# Mutations in a minibinder against a PepSY domain-containing protein

Target, a PepSY domain-containing protein from Thermotogota (possibly a single domain of it): MLLLLALMSTYSLSLVREASIVLHLRLENTLKYITVESALKVLAFSRDHQKPVELELNGYLLKTYKDGNKWYIKIEKDGIREIYSE

Starting design, a 76-residue minibinder: NPEEPSNARARPTIEFIEWLLDQGDARSVLIAALVLTALIRKRIEEGVENPEVERRIARLAPRVTRDMRRAAAEAQ

Modelled complex:
Amino acid sequence: MLLLLALMSTYSLSLVREASIVLHLRLENTLKYITVESALKVLAFSRDHQKPVELELNGYLLKTYKDGNKWYIKIEKDGIREIYSE
Amino acid sequence: NPEEPSNARARPTIEFIEWLLDQGDARSVLIAALVLTALIRKRIEEGVENPEVERRIARLAPRVTRDMRRAAAEAQ
């Protein structure tokens, strides 16, 4: 636990400036857009590596799964879910 | 050999972060940073710790920091 707490305190602070710079180059840098973009990348990763991923980001649960020969991503917050595929 | 679900979920997430860093573009690196931050936060909140998983996370943090600094510099 001490390692994770130390990483969180030093790591988070070191990234704030850089993240702010990168975000200023995009017109659509809302929390919603980055969450959707992240979800699409998780889906691509899972499809390419045939590996399911479950993670939380910005209060959303992002979970990929395979059903038949296609990969899907579920994006869920507060009991409301959306499912996408490619 | 059952494993704590939080540790089992962490390994594919770590691999996804690594894959994003391998892409190398600013958006992928940004997303890697956000996902790593969320992963660390979630594990602290759940009170979970696994030496193998936490060591992998500790190795990722400086890699993400370096790549974010590069991405920010290139954006200017």

In the starting model, binder helix 1 and part of helix 2 lie against a target helix (Ile34 to His49) and the loop and strand that follow it (Lys51 to Leu57). This surface mixes hydrophobic residues, including Phe45 and Leu55, with the charged Glu37, Lys41, Lys51 and Glu56. Binder helices 2 and 3 also meet the target's largely hydrophobic N-terminal segment, Met1 to Leu25. All structures and effects on binding are computed, not measured in experiments.

## p.Trp19Phe + p.Arg69Pro

This mutant ranks about level with the starting design and is not kept. In helix 1, Phe19 meets target Phe45 and His49 as tryptophan does, suggesting that a smaller aromatic ring suffices. In helix 3, Pro69 gives up arginine's salt bridge to target Glu18, with no evident net cost.

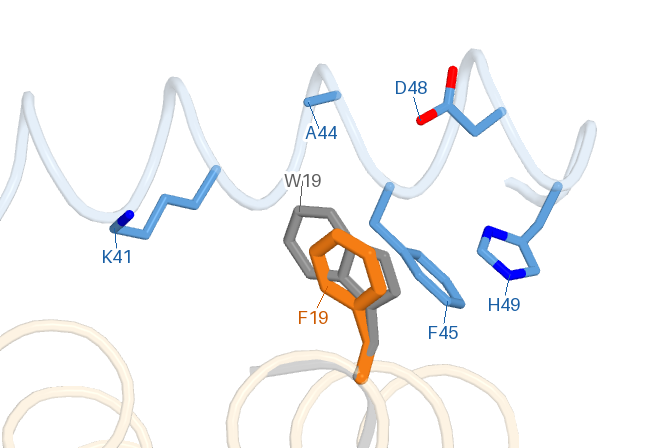
The p.Trp19Phe mutation (old side chain gray, new orange), with target residues including Phe45 and His49 in blue. Only one of the repeated predictions is pictured each time, with dashes for its possible hydrogen bonds; the discussion ignores those that don't recur across predictions.

## p.Ile40Val + p.Glu54Asp + p.Ala72Leu

Predicted binding is essentially unchanged, so the starting design stays. In helix 2, Val40 keeps target Met8 but loses Tyr11. In helix 3, Asp54 keeps target Leu4 but loses Leu3, while binder Leu72 trades target Glu18 and Ile21 for Val22. Packing against the N-terminal segment appears to tolerate rearrangement.

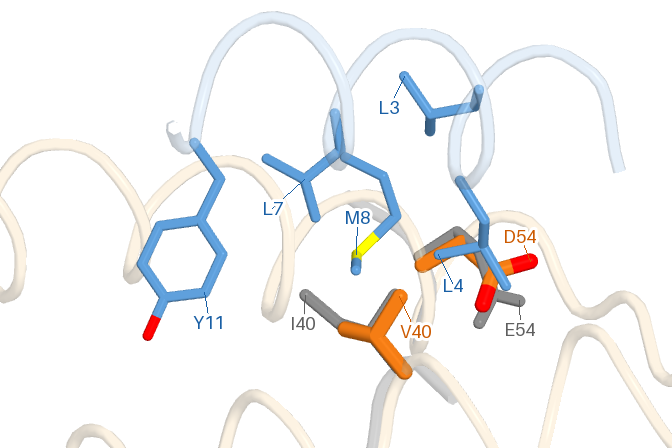
The p.Ile40Val and p.Glu54Asp mutations with target Leu3, Leu4, Leu7, Met8 and Tyr11.

## p.Thr37Pro

The ranking hardly moves, and the mutation is dropped. Binder Thr37, in helix 2, only grazes target Met8, Tyr11 and Ser12, and proline grazes Met8 alone. Although proline often distorts helices, here it comes with a reshuffling of contacts along the target's N-terminal segment and no clear penalty.

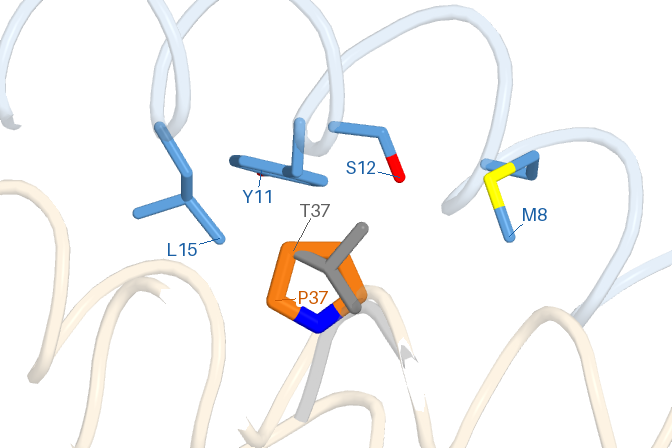
The p.Thr37Pro mutation with target Met8, Tyr11, Ser12 and Leu15.

## p.Leu20Phe

This mutant ranks far lower than the starting design and is discarded. Leu20, in binder helix 1, rests against target Lys41, whereas the phenylalanine mutant cannot be placed reliably on the target. The larger, rigid ring may not fit beside the target helix.

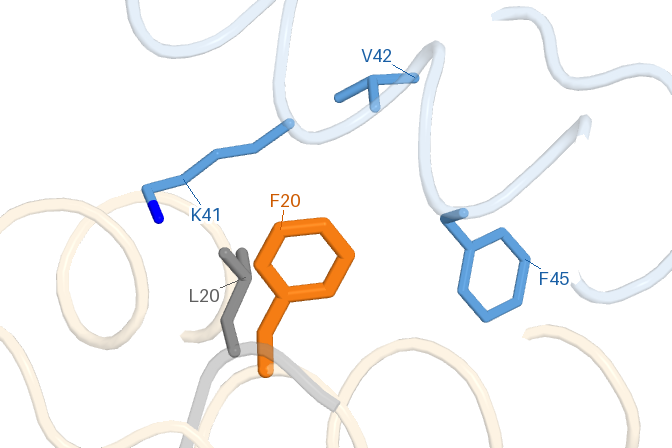
The p.Leu20Phe mutation with target Lys41, Val42 and Phe45.

## p.Lys42Thr

Little change in binding is predicted, and the starting design remains. Lys42, in binder helix 2, forms a salt bridge with target Glu56, which the short, neutral threonine scarcely reaches. This particular charge pair therefore seems dispensable.

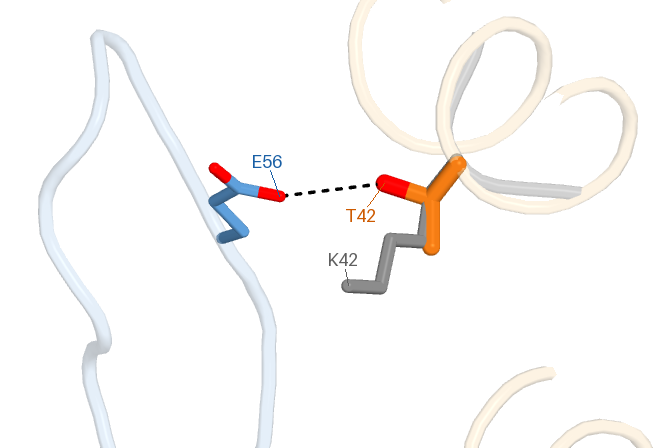
The p.Lys42Thr mutation with target Glu56, the old binder superimposed on the new pose.

## p.Ile44Phe

This mutation is predicted to boost binding and gives the best design so far. In binder helix 2, Ile44 contacts target Met1, Leu4, Leu5 and Met8, and phenylalanine retains all but Leu4. An aromatic ring may suit the flexible methionines, but no new contact explains the gain.

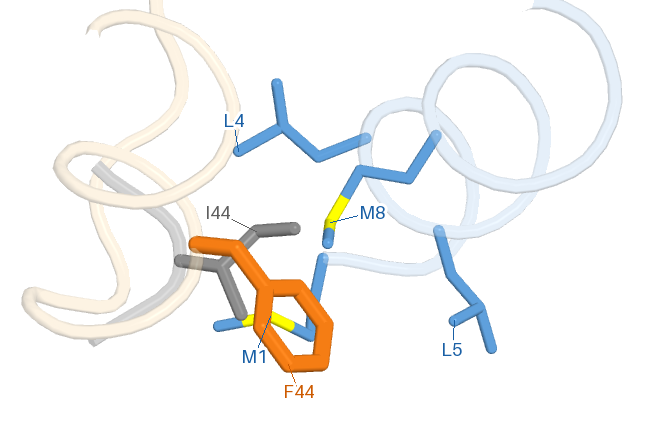
The p.Ile44Phe mutation with target Met1, Leu4, Leu5 and Met8.

## p.Arg27Leu + p.Glu49Asp + p.Val64Asp

The combination ranks far below the Phe44 design and is set aside. Beforehand, Arg27 in binder helix 2 pairs with target Glu37 and touches Ile34, binder loop residue Glu49 hydrogen-bonds to the backbone of target Met1, and Val64 in helix 3 contacts target Tyr11. The mutant has no dependable bound model. A lost salt bridge or a charge in a hydrophobic position could be responsible, but the effects cannot be separated.

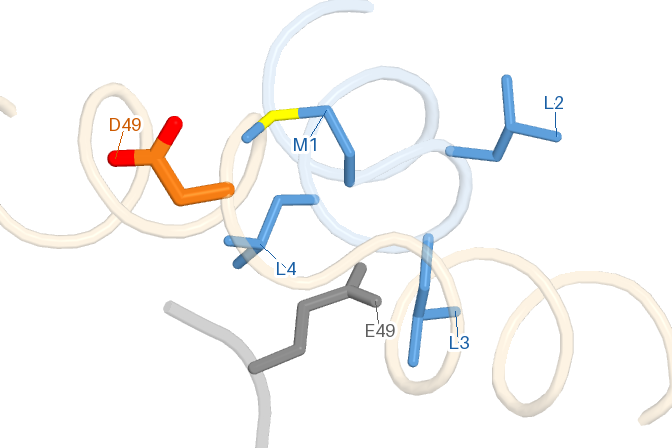
The p.Glu49Asp mutation with target Met1 to Leu4, the mutant overlaid on the earlier pose.

## p.Glu15Tyr + p.Ala72Arg

Together these mutations are predicted to diminish binding sharply, and neither is kept. In helix 1, Tyr15 still lies against target Phe45 and Lys51 but lacks glutamate's salt bridge to that lysine. Binder Arg72 touches target Ile21, as alanine does. The missing charge pair is a plausible cause, though the arginine may contribute.

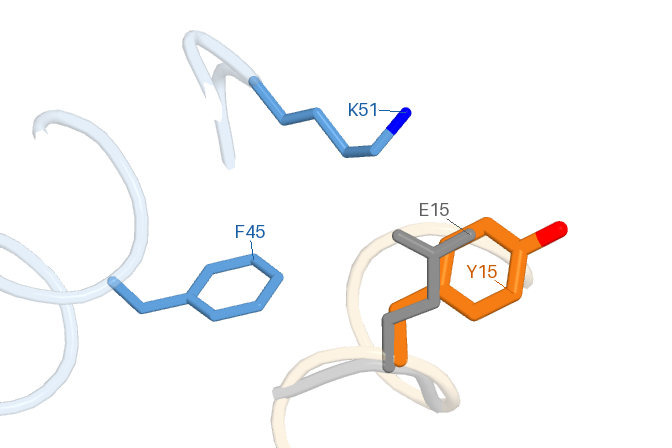
The p.Glu15Tyr mutation with target Phe45 and Lys51.

## p.Trp19Tyr + p.Arg27Tyr

This pair ranks much lower and is rejected. Binder Trp19 normally covers target Phe45 and His49, and binder Arg27 pairs with target Glu37, but the mutant's placement is uncertain. The earlier tolerance of phenylalanine at position 19 points toward the loss of Arg27, without excluding a penalty from the Tyr19 hydroxyl.

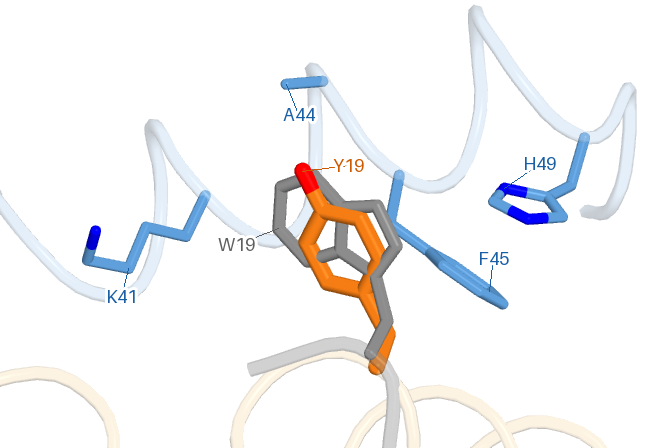
The p.Trp19Tyr mutation with target Lys41, Ala44, Phe45 and His49.

## p.Thr13Ile + p.Glu45Arg

The mutant ranks higher, and both mutations join Phe44 in the best design so far. In helix 1, Ile13 keeps threonine's contact with target Leu55 while replacing a hydroxyl with hydrocarbon. In helix 2, Glu45 has no stable partner, whereas Arg45 forms a salt bridge with target Glu56. Better hydrophobic matching, complementary charge or both may account for the gain along the target strand.

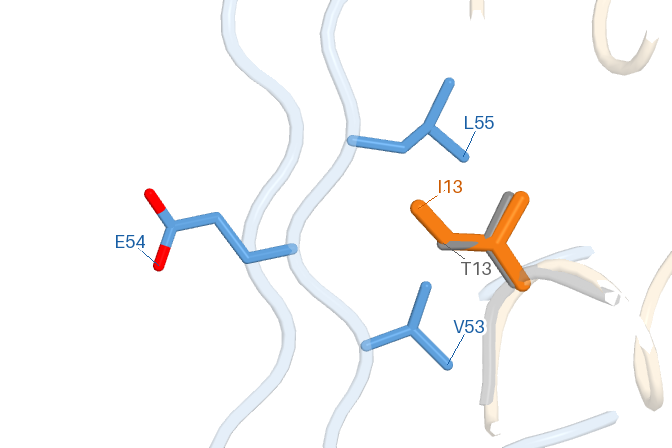
The p.Thr13Ile mutation with target Val53, Glu54 and Leu55.

## p.Arg9Thr + p.Ala38Gly

Binding is predicted to diminish, so the pair is not retained. Arg9 in binder helix 1 lies against target Glu54, and Ala38 in helix 2 brushes target Glu56 and Leu57. Neither replacement holds a contact, and binder Lys42 loses its bridge to target Glu56. Reduced coverage of the strand may matter, and glycine may also loosen the helix.

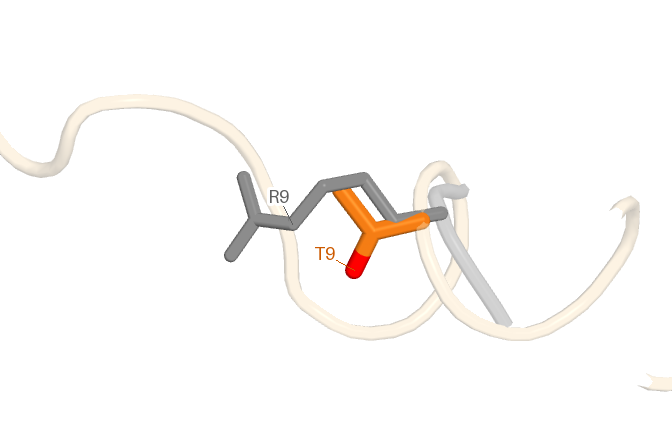
The p.Arg9Thr mutation, the old binder superimposed on the new pose, with no target residue near enough to draw.

## p.Val35Thr

This mutant ranks lower, and valine stays. In binder helix 2, Val35 contacts target Leu55 and Leu57, while threonine reaches only Leu55. Because the two side chains are similar in shape, the likely cost is a polar hydroxyl against a hydrophobic patch.

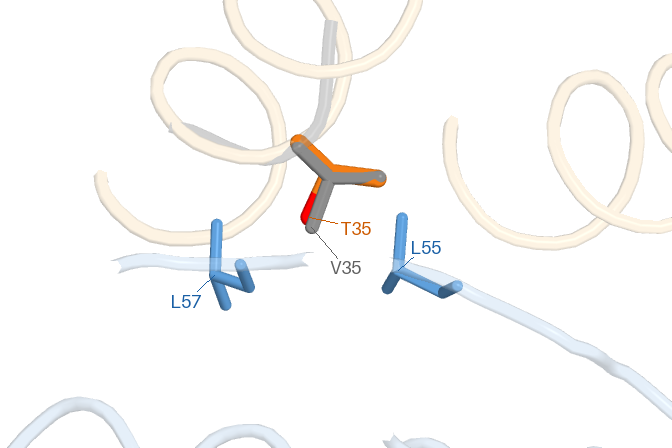
The p.Val35Thr mutation with target Leu55 and Leu57, the old binder superimposed on the new pose.

## p.Glu3Ala + p.Ile13Thr + p.Lys42Ser

These mutations are predicted to diminish binding and are dropped. Binder position 3, early in helix 1, has no lasting contact in either form. The restored Thr13 only skims target Val53, Glu54 and Leu55, and binder Ser42 loses the bridge to target Glu56. Since p.Lys42Thr is neutral in the starting design, looser packing at position 13 is the likelier explanation.

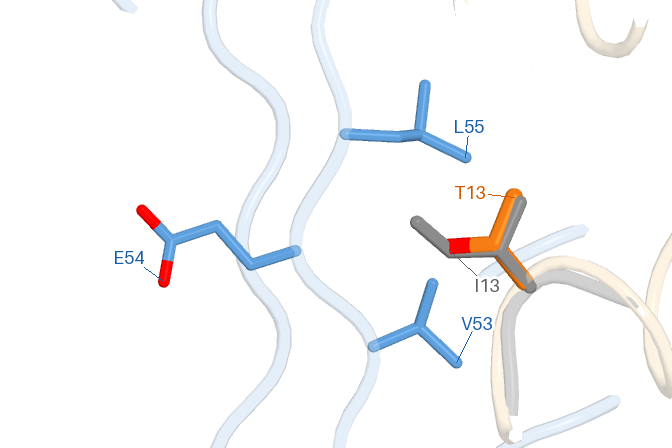
The p.Ile13Thr mutation with target Val53, Glu54 and Leu55, the old binder superimposed on the new pose.

## p.Pro12Ala + p.Leu20Ala + p.Ala72Arg

The mutant ranks below the best design so far and is not kept. In helix 1, Pro12 lightly touches target Phe45, Pro52 and Val53, whereas alanine settles against target Lys51. Binder Arg72 gains target Ile21 and Val22, where alanine now has no stable contact. Binder Ala20, however, loses leucine's contact with target Lys41, which may outweigh these additions.

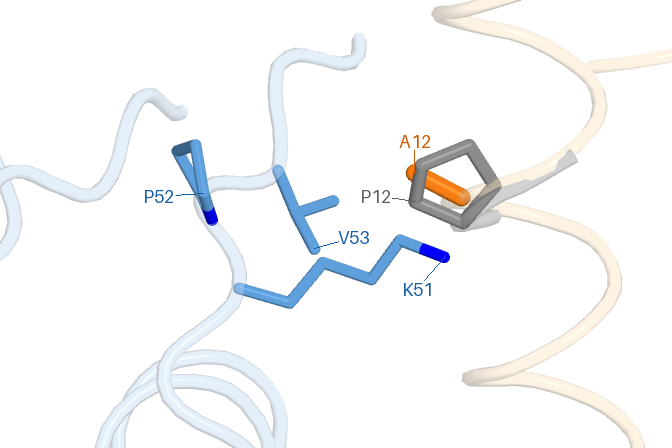
The p.Pro12Ala mutation with target Lys51, Pro52 and Val53, the old binder superimposed on the new pose.

## p.Phe16Asp + p.Arg27Pro + p.Leu34Ala

A large loss of binding is predicted, and the mutant is discarded. Phe16, in binder helix 1, sits among target Lys41, Val42, Phe45 and Leu55. In helix 2, Arg27 pairs with target Glu37, and Leu34 grazes target Ile34 and Leu57. No reliable complex emerges after mutation. Aspartate would poorly suit the hydrophobic pocket, and proline removes the charge at position 27, but no single cause is isolated.

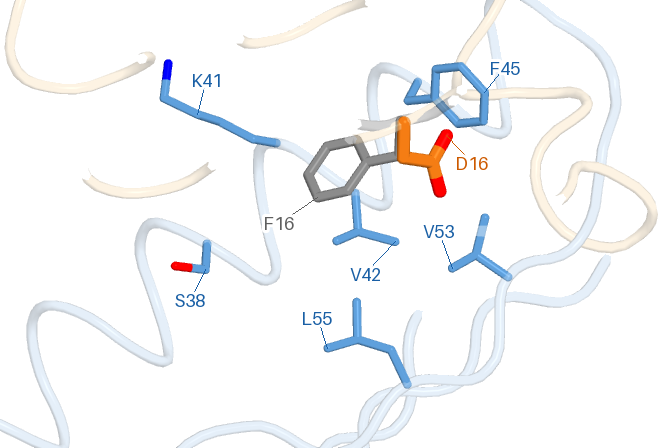
The p.Phe16Asp mutation with target residues including Lys41, Val42, Phe45 and Leu55, the mutant overlaid on the earlier pose.

## p.Arg27Lys + p.Arg45Lys

This mutant ranks lower, so both arginines remain. Binder Lys27 preserves the salt bridge to target Glu37 and also packs against it, but binder Lys45 loses the bridge to target Glu56. Positive charge alone seems insufficient, and position 45 may need arginine's reach and broader hydrogen-bonding group.

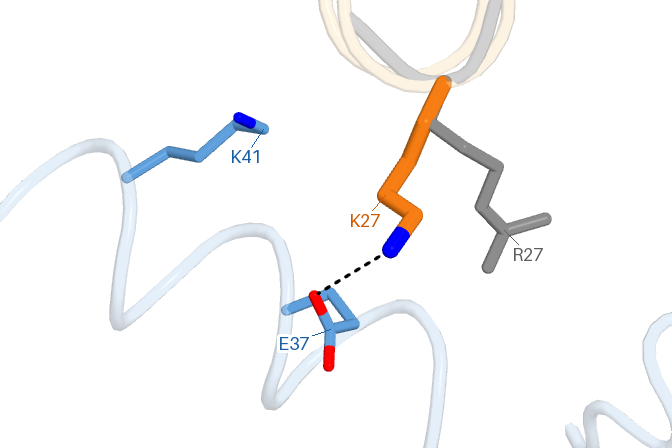
The p.Arg27Lys mutation with target Glu37 and Lys41, the old binder superimposed on the new pose.

## p.Ile13Trp

Tryptophan is predicted to diminish binding greatly, and isoleucine is retained. Binder Ile13 fits against target Leu55, while the mutant yields no trustworthy bound arrangement. Taken with the threonine variants, this suggests that the position favors a hydrophobic side chain but has limited room.

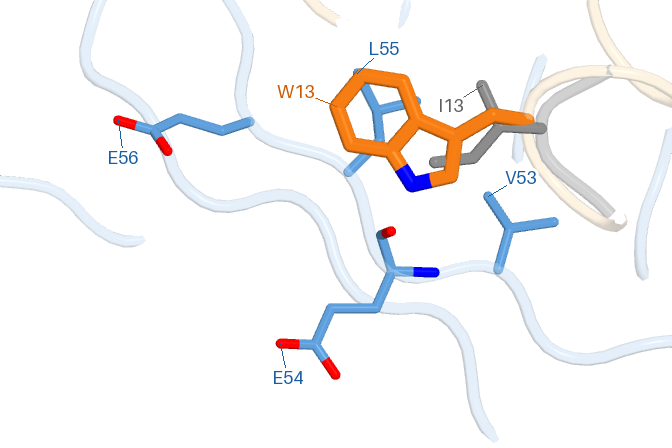
The p.Ile13Trp mutation with target Val53 to Glu56, the mutant overlaid on the earlier pose.

## p.Pro5Arg + p.Lys42Ser + p.Phe44Arg

The mutant ranks higher, and all three mutations are carried forward. Binder position 5, in helix 1, has no persistent target contact before or after. Neither does position 44, as Phe44 has by now lost its hold on the target's N-terminal segment. Binder Ser42 gives up the bridge to target Glu56, and binder Ile31 loses target Ile34. The contacts do not explain the improvement, although arginine may suit an exposed position better than phenylalanine does.

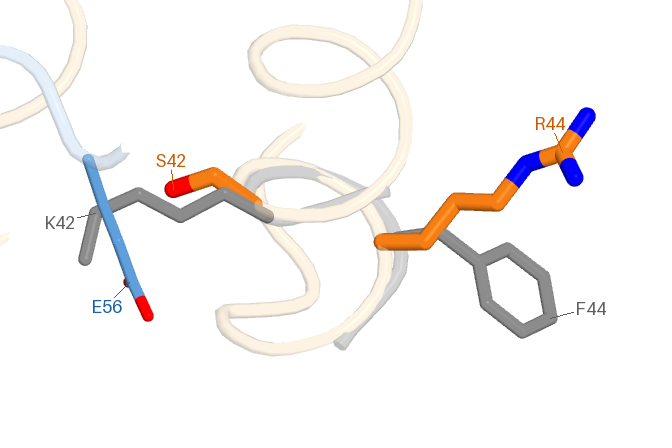
The p.Phe44Arg and p.Lys42Ser mutations with target Glu56.

## The resulting design

The best design overall carries p.Pro5Arg + p.Thr13Ile + p.Lys42Ser + p.Ile44Arg + p.Glu45Arg. It ranks far higher than the starting design, and its interface is predicted with confidence.

Final sequence: NPEERSNARARPIIEFIEWLLDQGDARSVLIAALVLTALIRSRRREGVENPEVERRIARLAPRVTRDMRRAAAEAQ

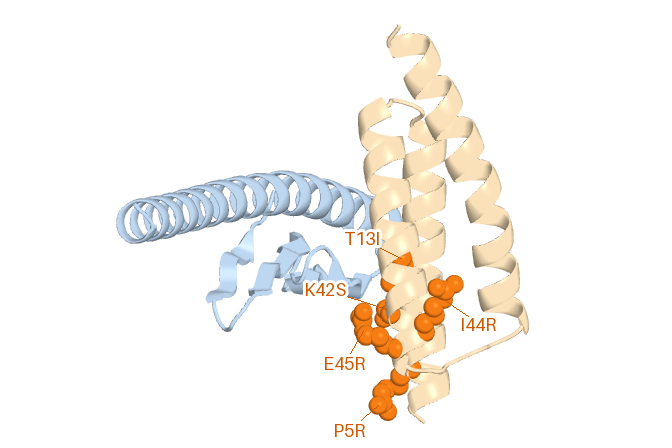
The whole final complex, with the target pale blue, the binder pale orange and side chains that differ from the start as orange spheres.

## What the target wants from a binder

The predictions favor a binder that covers the target helix around Lys41 and Phe45 together with the strand around Leu55. Contacts with the target's N-terminal segment are absent from the final interface.

At the center, the favored binder side chains are hydrophobic and matched in size. Phe16 meets target Lys41, Val42 and Phe45, and tryptophan, or probably phenylalanine, at position 19 covers target Phe45 and His49. Binder Leu20 and Ile31 pack against target Lys41, while the branched aliphatic Ile13 and Val35 meet target Leu55.

Around this center, the predictions favor complementary charges: binder Glu15 for target Lys51, binder Arg27 for target Glu37 and binder Arg45 for target Glu56, with binder Arg9 lying against target Glu54. A second bridge to Glu56, from binder position 42, appears unnecessary.

Single mutations argue against bulky aromatics at binder positions 13 and 20 and a polar side chain at 35. Combined mutations argue, less directly, against a charge at 16, shortening the side chains at 9 or 20, glycine at 38, lysine at 45, and removing the charge at 15 or 27.